# Antibody variants against a fungal LYR domain protein

A tyrosine stands at the centre of this target's binding site, on a helical face where hydrophobic side chains lie among arginines and lysines. The target is a Complex 1 LYR protein domain-containing protein from Pleosporaceae, and the binder is an antibody Fv. All structures and changes in binding are predictions, not measurements.

Target sequence: MARLSGLQKDVLSFYRQCLRAVRQKPTETQANFRDFIRSQFHKHRDVGKKDFGTIEYLLRRGRNQLESWSEPGIRDIHR

Starting Fv: VH: QVQLQQSGTELKKPGASVKISCKATGYTFTDSTMEWIKQRPGHGLEWIGEILAEYGLTNYNENFKGKATFTANTSSNTVYMQLSSLTSEDSAVYYCARAIGGLYITYWGQGTLVTVSA VL: DIVMTQSQKFMSTSVGDRVSVTCKASQNVYDYLAWYQEKPGQSPKTLIYSATKRFSGVPDRFTGSASGTDFTLTITNVQSEDLAEYFCQQFDGDTLTFGGGTKLEIK

Predicted structure:
Amino acid sequence: MARLSGLQKDVLSFYRQCLRAVRQKPTETQANFRDFIRSQFHKHRDVGKKDFGTIEYLLRRGRNQLESWSEPGIRDIHR
Amino acid sequence: QVQLQQSGTELKKPGASVKISCKATGYTFTDSTMEWIKQRPGHGLEWIGEILAEYGLTNYNENFKGKATFTANTSSNTVYMQLSSLTSEDSAVYYCARAIGGLYITYWGQGTLVTVSA
Amino acid sequence: DIVMTQSQKFMSTSVGDRVSVTCKASQNVYDYLAWYQEKPGQSPKTLIYSATKRFSGVPDRFTGSASGTDFTLTITNVQSEDLAEYFCQQFDGDTLTFGGGTKLEIK
């Protein structure tokens, strides 16, 4: 239970971090960044909540992706 | 336009449970969380937790773990909060509220009064 | 948890005055701070987001400002309808927290 609830919190925190990063992008391209984030979450929506190894891997990969596209020089993104 | 409609007033006895609904209209779940807030006279606003309804992801205030449980029915744009093992300390007005981008509350429900008395 | 402190529980003012409601965060929350107004008998409504930005429909006599971890909601030309309780809230942490509230009384 503690690991399950802790991971759910971590995934939600990551989602929030992604949306914060979108706010730093140009207004005219923010929708493209939101669509990209949504597609990534939809892609993995069927992963079991107790599949801790997969969830932890996806979080690590997602954080690396966020670091990449959130750089100020990246002004737009294609899905 | 966003509207949040909560279920009506609840009168409960200690030890019972209650489930409050919050139906959203004019609102997409993809960019926002639903927040739940408790208000008692003299205690201000207490954040209970939040749910990202599309994915069923939850984050609870530690003080409300075991007390509150969030669920959602995304096909009806409705989120629910269940409060268990009610005591007089659970007597309060409970709000659902939409937080856009997970960063600030934009719209508040009308509130649901829960009264717990022996 | 990030503690939000509104050190004044009650403030009294008069129509036409300028009043400032303060809120201090226990750590840096950047601009992830909002102000809410709760009038008697009404549900809260959002006044300020991102520390300084007015929400849609909020009169320009409401202004948010920040210096480090100190946040201020300033109301100029106070009106009788500003009788309310004012709350700050931070969104930086995983546990979202409210200030304890400040009740503004008119006259």

Numbering is sequential along each chain, without an antibody numbering scheme. At the start, heavy-chain CDR-H2 lies against target Leu12, Tyr15 and Phe41, while CDR-H3 and the light chain meet target Arg16, Arg20 and Arg23. Each variant is compared with the parent sequence, the best design up to that point.

## 1. Heavy-chain 103 and light-chain 91

Binding after replacing heavy-chain Leu103 with Phe and light-chain Phe91 with Trp is predicted to be far worse than that of the parent sequence. Leu103 rests against target Arg20 and Arg23, and the Phe91 backbone hydrogen-bonds to Arg20. The variant has no reliable placement, so crowding by the larger rings is only a possibility.

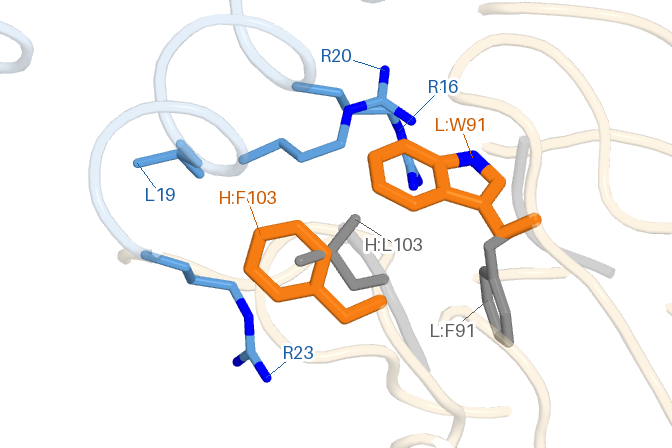
Heavy-chain Leu103 to Phe and light-chain Phe91 to Trp near target Arg20 and Arg23, with old side chains gray, new ones orange and target residues blue. The close-ups each come from a single predicted structure, whose polar contacts are dashed; the discussion ignores those that don't recur across predictions.

## 2. Heavy-chain 52 and 55

The variant with heavy-chain Leu52 to Phe and Tyr55 to Arg is expected to bind far less strongly. In the parent, Leu52 covers target Leu12 and Tyr15, and Tyr55 meets target Phe41. The variant's position is uncertain, but added bulk and a positive charge may both suit this arginine-flanked patch poorly.

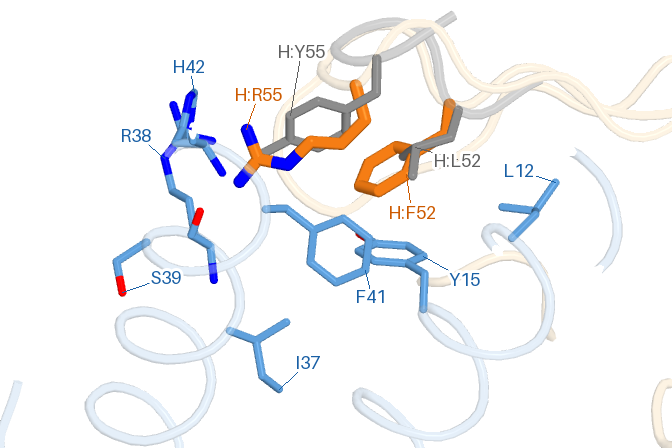
Heavy-chain Leu52 to Phe and Tyr55 to Arg, overlaid on the parent's pose near target Leu12, Tyr15 and Phe41.

## 3. Heavy-chain 57, 58 and 103

With heavy-chain Leu57 to Val, Thr58 to Val and Leu103 to Ile, predicted affinity decreases. Leu57 normally touches target Val11, Thr58 hydrogen-bonds to target Gln8, and Leu103 lies along target Arg20 and Arg23. Valine shortens the first side chain and removes the hydroxyl of the second, but without a dependable model the cause is unresolved.

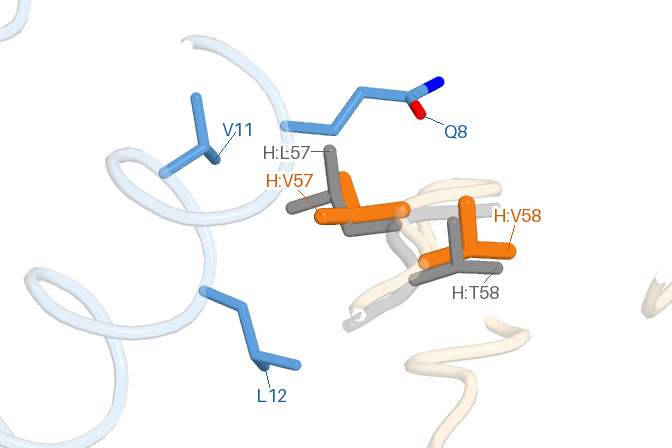
Heavy-chain Leu57 to Val and Thr58 to Val beside target Gln8, Val11 and Leu12.

## 4. Heavy-chain 56

For heavy-chain Gly56 to Asp, modelled binding gets better. Glycine offers target Lys49 only a backbone hydrogen bond. Aspartate keeps that bond, rests against the lysine and forms a salt bridge with it, which plausibly explains the gain. The replacement is carried forward.

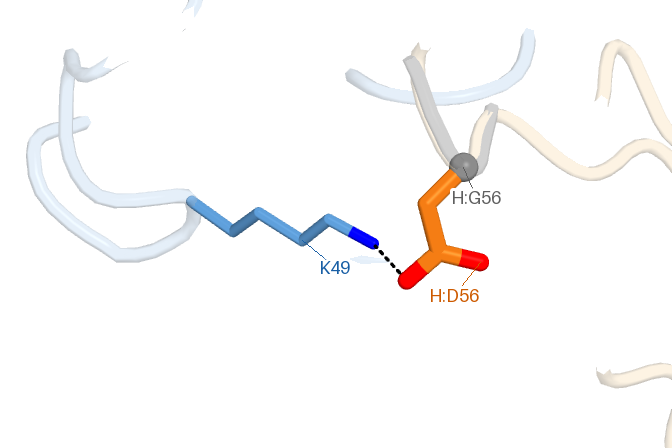
Heavy-chain Gly56 to Asp beside target Lys49.

## 5. Heavy-chain 55 and 101

Binding after heavy-chain Tyr55 to Phe and Gly101 to Leu is predicted to be better than the parent's. Phe55 gives up a hydrogen bond to target His42 but stays against His42 and Phe41 and adds Tyr15. Where Gly101 only grazes target Arg16 and Leu19, leucine covers both, along with Tyr15. Fuller burial around the tyrosine may be the benefit, though the two contributions cannot be separated. Both replacements are kept.

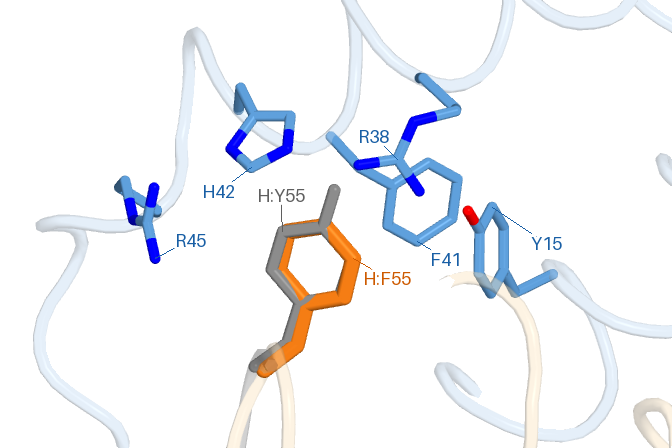
Heavy-chain Tyr55 to Phe near target Tyr15, Phe41 and His42.

## 6. Heavy-chain 57 and light-chain 91

The variant with heavy-chain Leu57 to Met and light-chain Phe91 to Asp is expected to bind less strongly. Met57 retains target Val11 but loses Leu12. Asp91 gains salt bridges to target Arg16 and Arg20, while light-chain Asp94 loses its own to Arg16. The new charge pairs may not repay the loss of hydrophobic packing.

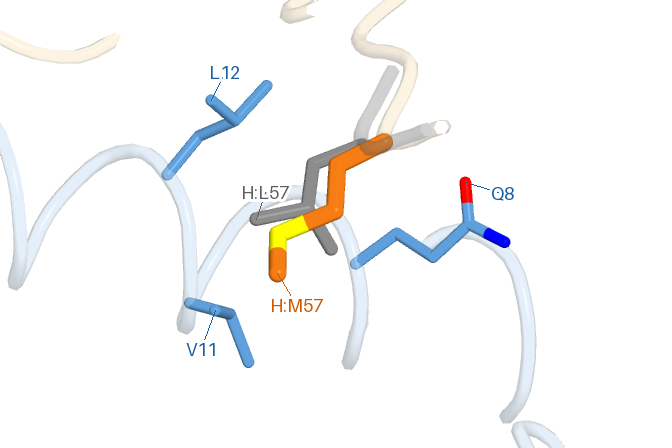
Heavy-chain Leu57 to Met near target Val11 and Leu12.

## 7. Heavy-chain 101 and 103

With heavy-chain Leu101 to Gln and Leu103 to Phe, predicted affinity stays about the same. Gln101 covers target Tyr15, Arg16 and Leu19 as leucine does, suggesting that reach matters more than strict hydrophobicity. Phe103 keeps target Arg23 and adds Arg20. Its tolerance here casts suspicion on light-chain Trp91 in variant 1, although the backgrounds differ. The parent is retained.

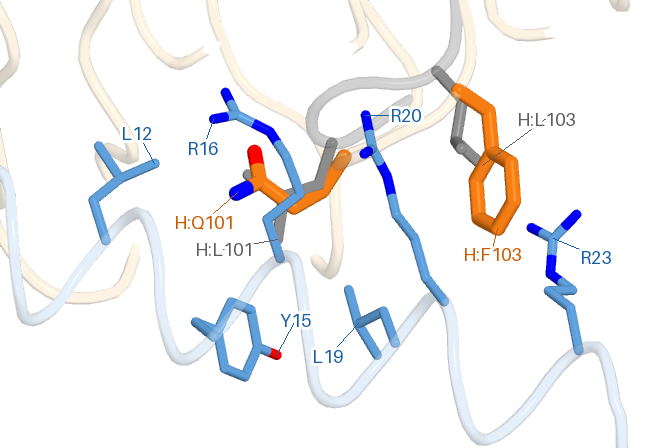
Heavy-chain Leu101 to Gln and Leu103 to Phe near target Tyr15, Arg16, Leu19, Arg20 and Arg23.

## 8. Light-chain 32, 92 and 93

For light-chain Tyr32 to Asp, Asp92 to Gly and Gly93 to Tyr, modelled binding gets worse. Asp32 trades the ring's contact with target Arg20 for salt bridges to Arg20 and Arg23. Gly92 and Tyr93 merely brush the target, and heavy-chain Leu101 loses target Arg16. Exposed salt bridges compete with water and may be a poor substitute for packing.

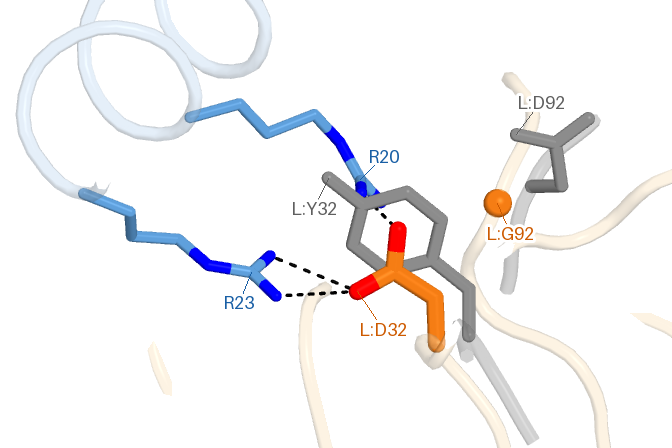
Light-chain Tyr32 to Asp and Asp92 to Gly near target Arg20 and Arg23.

## 9. Heavy-chain 99 and light-chain 96

Binding after heavy-chain Ala99 to Asn and light-chain Leu96 to His is predicted to be better than the parent's. Neither old residue steadily contacts the target, nor does Asn99, and His96 only skims target Arg16. Light-chain Asp94 even loses a salt bridge to that arginine. The contacts do not explain the gain. Both replacements are carried forward.

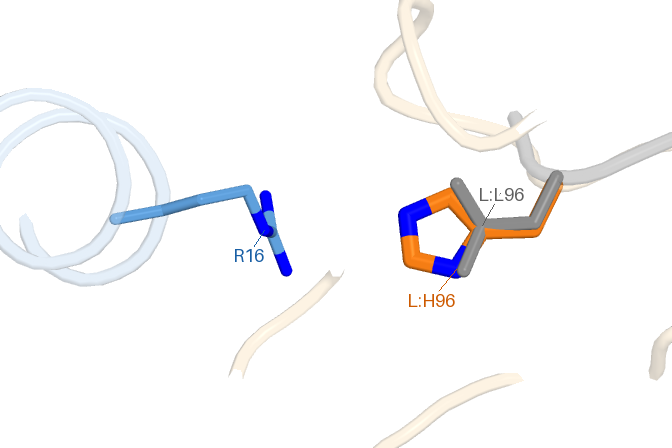
Light-chain Leu96 to His near target Arg16.

## 10. Heavy-chain 54 and 55 and light-chain 32

The variant with heavy-chain Glu54 to Gln, heavy-chain Phe55 to Leu and light-chain Tyr32 to His is expected to bind less strongly. Gln54 exchanges a salt bridge to target Arg38 and a hydrogen bond to His42 for a hydrogen bond to Tyr15. Leu55 keeps target Tyr15 and Phe41 but loses His42. His32 stays against target Arg20 and adds a hydrogen bond, so the looser hold on Arg38 and His42 seems the likelier cause.

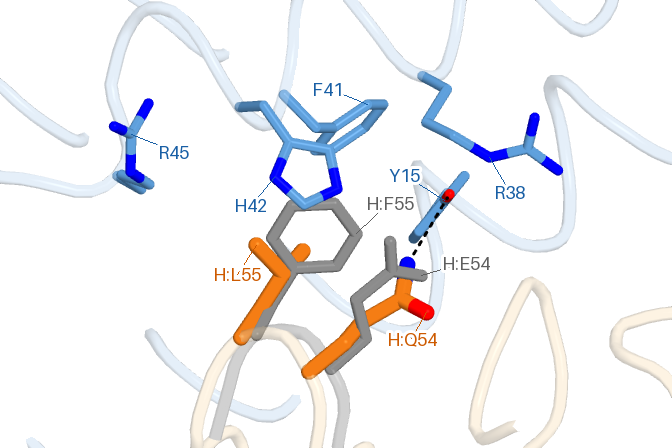
Heavy-chain Glu54 to Gln and Phe55 to Leu near target Tyr15, Arg38, Phe41 and His42.

## 11. Heavy-chain 56 and 104

With heavy-chain Asp56 to Gly and Tyr104 to Pro, predicted affinity is about unchanged. Gly56 keeps the backbone hydrogen bond to target Lys49 but loses the side-chain contact, and neither residue at 104 steadily engages the target. Proline may offset the loss, or aspartate may matter less in this parent, whose model lacks the Lys49 salt bridge. The parent is retained.

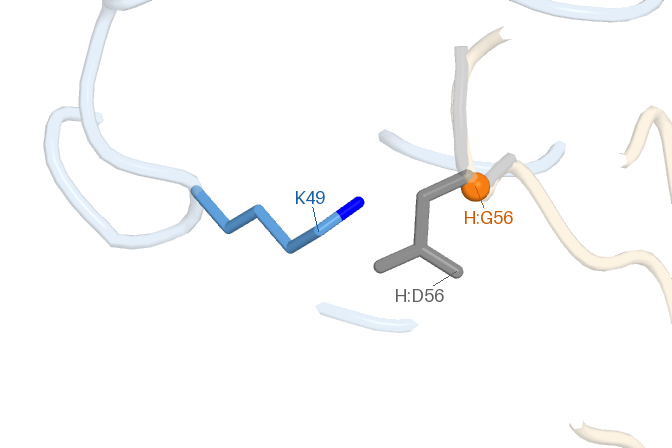
Heavy-chain Asp56 to Gly beside target Lys49.

## 12. Heavy-chain 100 and light-chain 93

For heavy-chain Ile100 to Asp and light-chain Gly93 to Asp, modelled binding stays roughly where it was. Neither position has a lasting target contact before or after. Elsewhere, light-chain Asp94 regains its salt bridge to target Arg16, while heavy-chain Leu103 loses Arg20. Extra negative charge without a direct partner appears to offer little, and the parent stands.

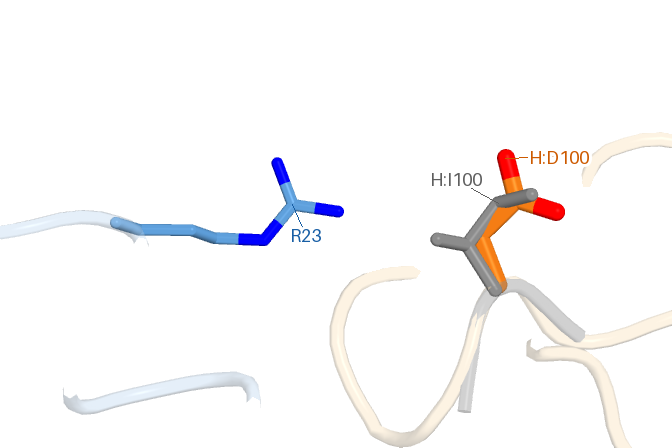
Heavy-chain Ile100 to Asp with target Arg23.

## 13. Heavy-chain 56, 57 and 101

Binding after heavy-chain Asp56 to Glu, Leu57 to Met and Leu101 to Val is predicted to be worse than the parent's. Glu56 forms a salt bridge with target Lys49 but no longer lies against it. Met57 gains target Gln8 and again loses Leu12. Leu101 only grazes target Arg16 and Leu19 in this parent, and the shorter valine grazes Leu19 alone. Thinner packing may outweigh the charge pair.

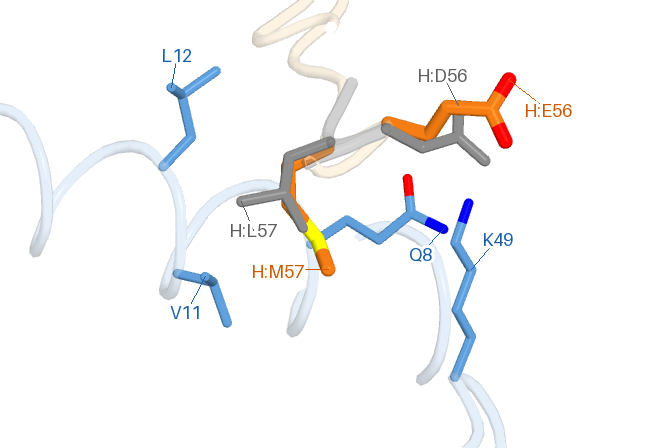
Heavy-chain Asp56 to Glu and Leu57 to Met near target Gln8, Val11, Leu12 and Lys49.

## 14. Heavy-chain 32 and 104 and light-chain 30

The variant with heavy-chain Ser32 to Val, heavy-chain Tyr104 to Pro and light-chain Tyr30 to Gly is expected to bind more strongly. None of these positions steadily touches the target in either design. Heavy-chain Asp31 gains target Tyr15 and Leu57 gains target Gln8, while CDR-H3 loses contacts with target Arg20. A change in loop shape is possible, but the contacts give no clear explanation. All three replacements are kept.

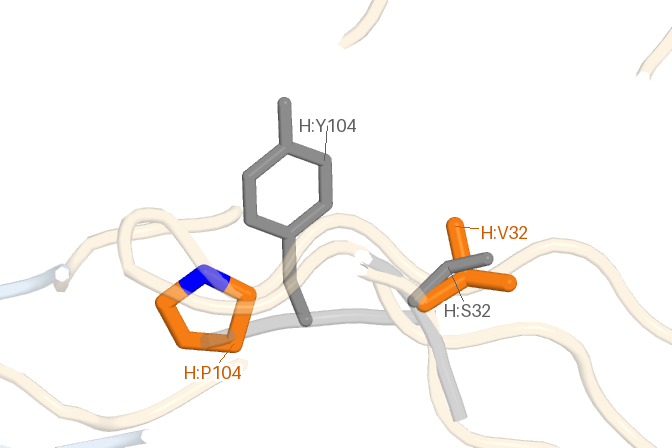
Heavy-chain Ser32 to Val and Tyr104 to Pro, with no target residue close enough to draw.

## 15. Heavy-chain 30 and 55

With heavy-chain Thr30 to Asp and Phe55 to Thr, predicted affinity decreases sharply. Asp30 turns glancing contacts with target Arg34 and Arg38 into salt bridges. Thr55, however, loses target Tyr15, Phe41 and His42. Heavy-chain Glu54 also loses its hydrogen bond to His42, and Asp56 its salt bridge to target Lys49. The ring probably anchors this stretch of CDR-H2, although neither replacement is tested alone.

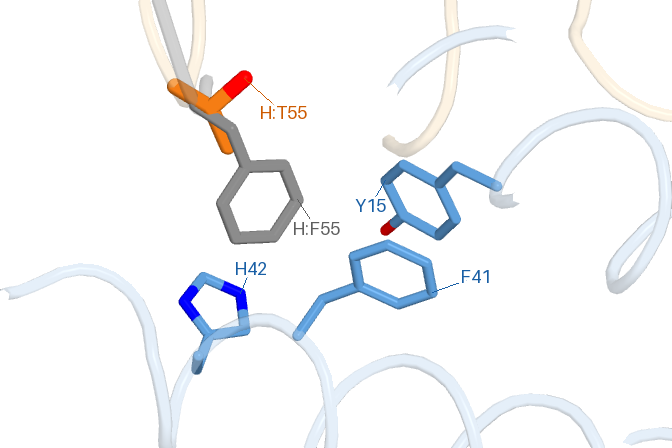
Heavy-chain Phe55 to Thr near target Tyr15, Phe41 and His42.

## 16. Heavy-chain 52

For heavy-chain Leu52 to Trp, modelled binding gets worse. Tryptophan keeps target Leu12 and Tyr15 and reaches Phe41, but its heavy-chain neighbours give way: Phe55 loses Tyr15, Leu57 loses Leu12 and Leu101 loses target Leu19. The indole appears too large for this shared patch.

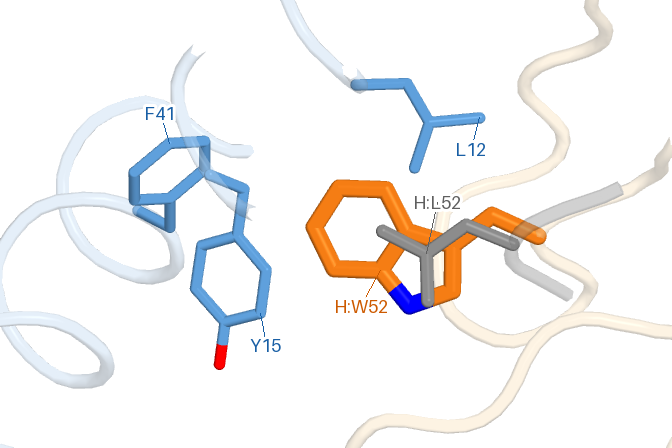
Heavy-chain Leu52 to Trp near target Leu12, Tyr15 and Phe41.

## 17. Heavy-chain 52 and 57

Binding after heavy-chain Leu52 to Ser and Leu57 to Arg is predicted to be far worse than the parent's. Together the leucines cover target Gln8, Val11, Leu12 and Tyr15. The variant cannot be placed with confidence, but a small polar residue and a charged one would presumably cover this largely hydrophobic surface poorly.

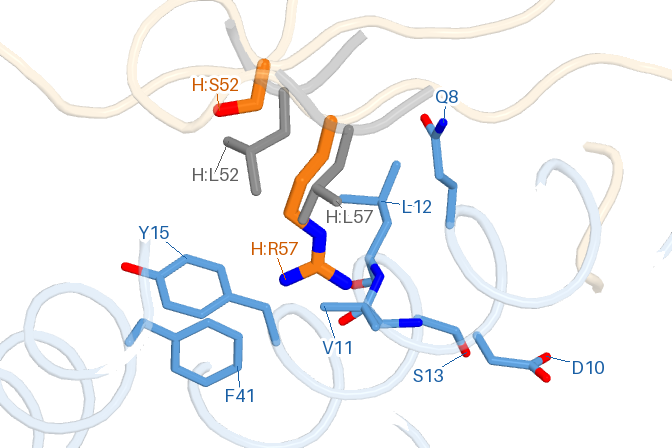
Heavy-chain Leu52 to Ser and Leu57 to Arg, overlaid on the parent's pose near target Val11, Leu12 and Tyr15.

## The resulting design

Variant 14 is the best overall, with a confidently modelled interface and far better predicted binding than the starting Fv. It carries heavy-chain Val32, Phe55, Asp56, Asn99, Leu101 and Pro104, and light-chain Gly30 and His96.

Final Fv: VH: QVQLQQSGTELKKPGASVKISCKATGYTFTDVTMEWIKQRPGHGLEWIGEILAEFDLTNYNENFKGKATFTANTSSNTVYMQLSSLTSEDSAVYYCARNILGLPITYWGQGTLVTVSA VL: DIVMTQSQKFMSTSVGDRVSVTCKASQNVGDYLAWYQEKPGQSPKTLIYSATKRFSGVPDRFTGSASGTDFTLTITNVQSEDLAEYFCQQFDGDTHTFGGGTKLEIK

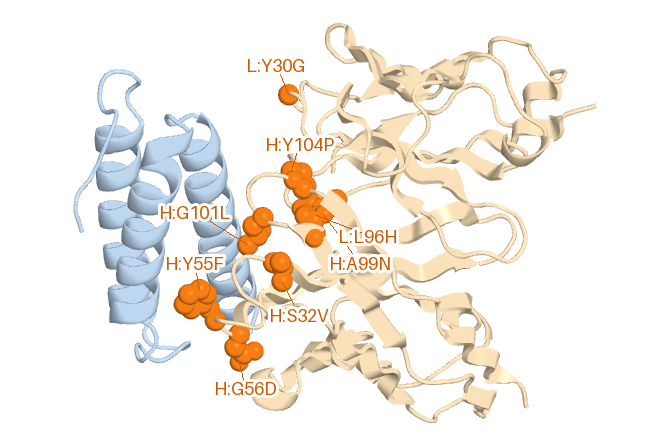
The final complex, with the target pale blue, the binder pale orange and side chains that differ from the start as orange spheres.

## What the target asks of a binder

The predictions favor close packing around target Tyr15 and the neighbouring Val11, Leu12, Leu19 and Phe41. On the heavy chain, this means leucines at 52 and 57, phenylalanine at 55, and a side chain with the reach of leucine or glutamine at 101. Leucine or phenylalanine at heavy-chain 103 and tyrosine at light-chain 32 suit the exposed target Arg23 and Arg20.

Around this core, the favored design pairs acids with the target's basic residues: heavy-chain Asp31 with Arg34 and Arg38, Glu50 with Arg16, Glu54 with Arg38 and Asp56 with Lys49, and light-chain Asp94 with Lys9. Heavy-chain Thr58 hydrogen-bonds to target Gln8. Several of these positions are never varied, and Asp56 helps in one background but appears dispensable in another. Residues with little or no target contact also affect the predictions, for unclear reasons.

Most variants combine replacements, so the cautions are inferences. The predictions disfavor enlarging or shrinking heavy-chain Leu52, putting arginine into the hydrophobic core, and giving up an aromatic contact, even when new salt bridges form.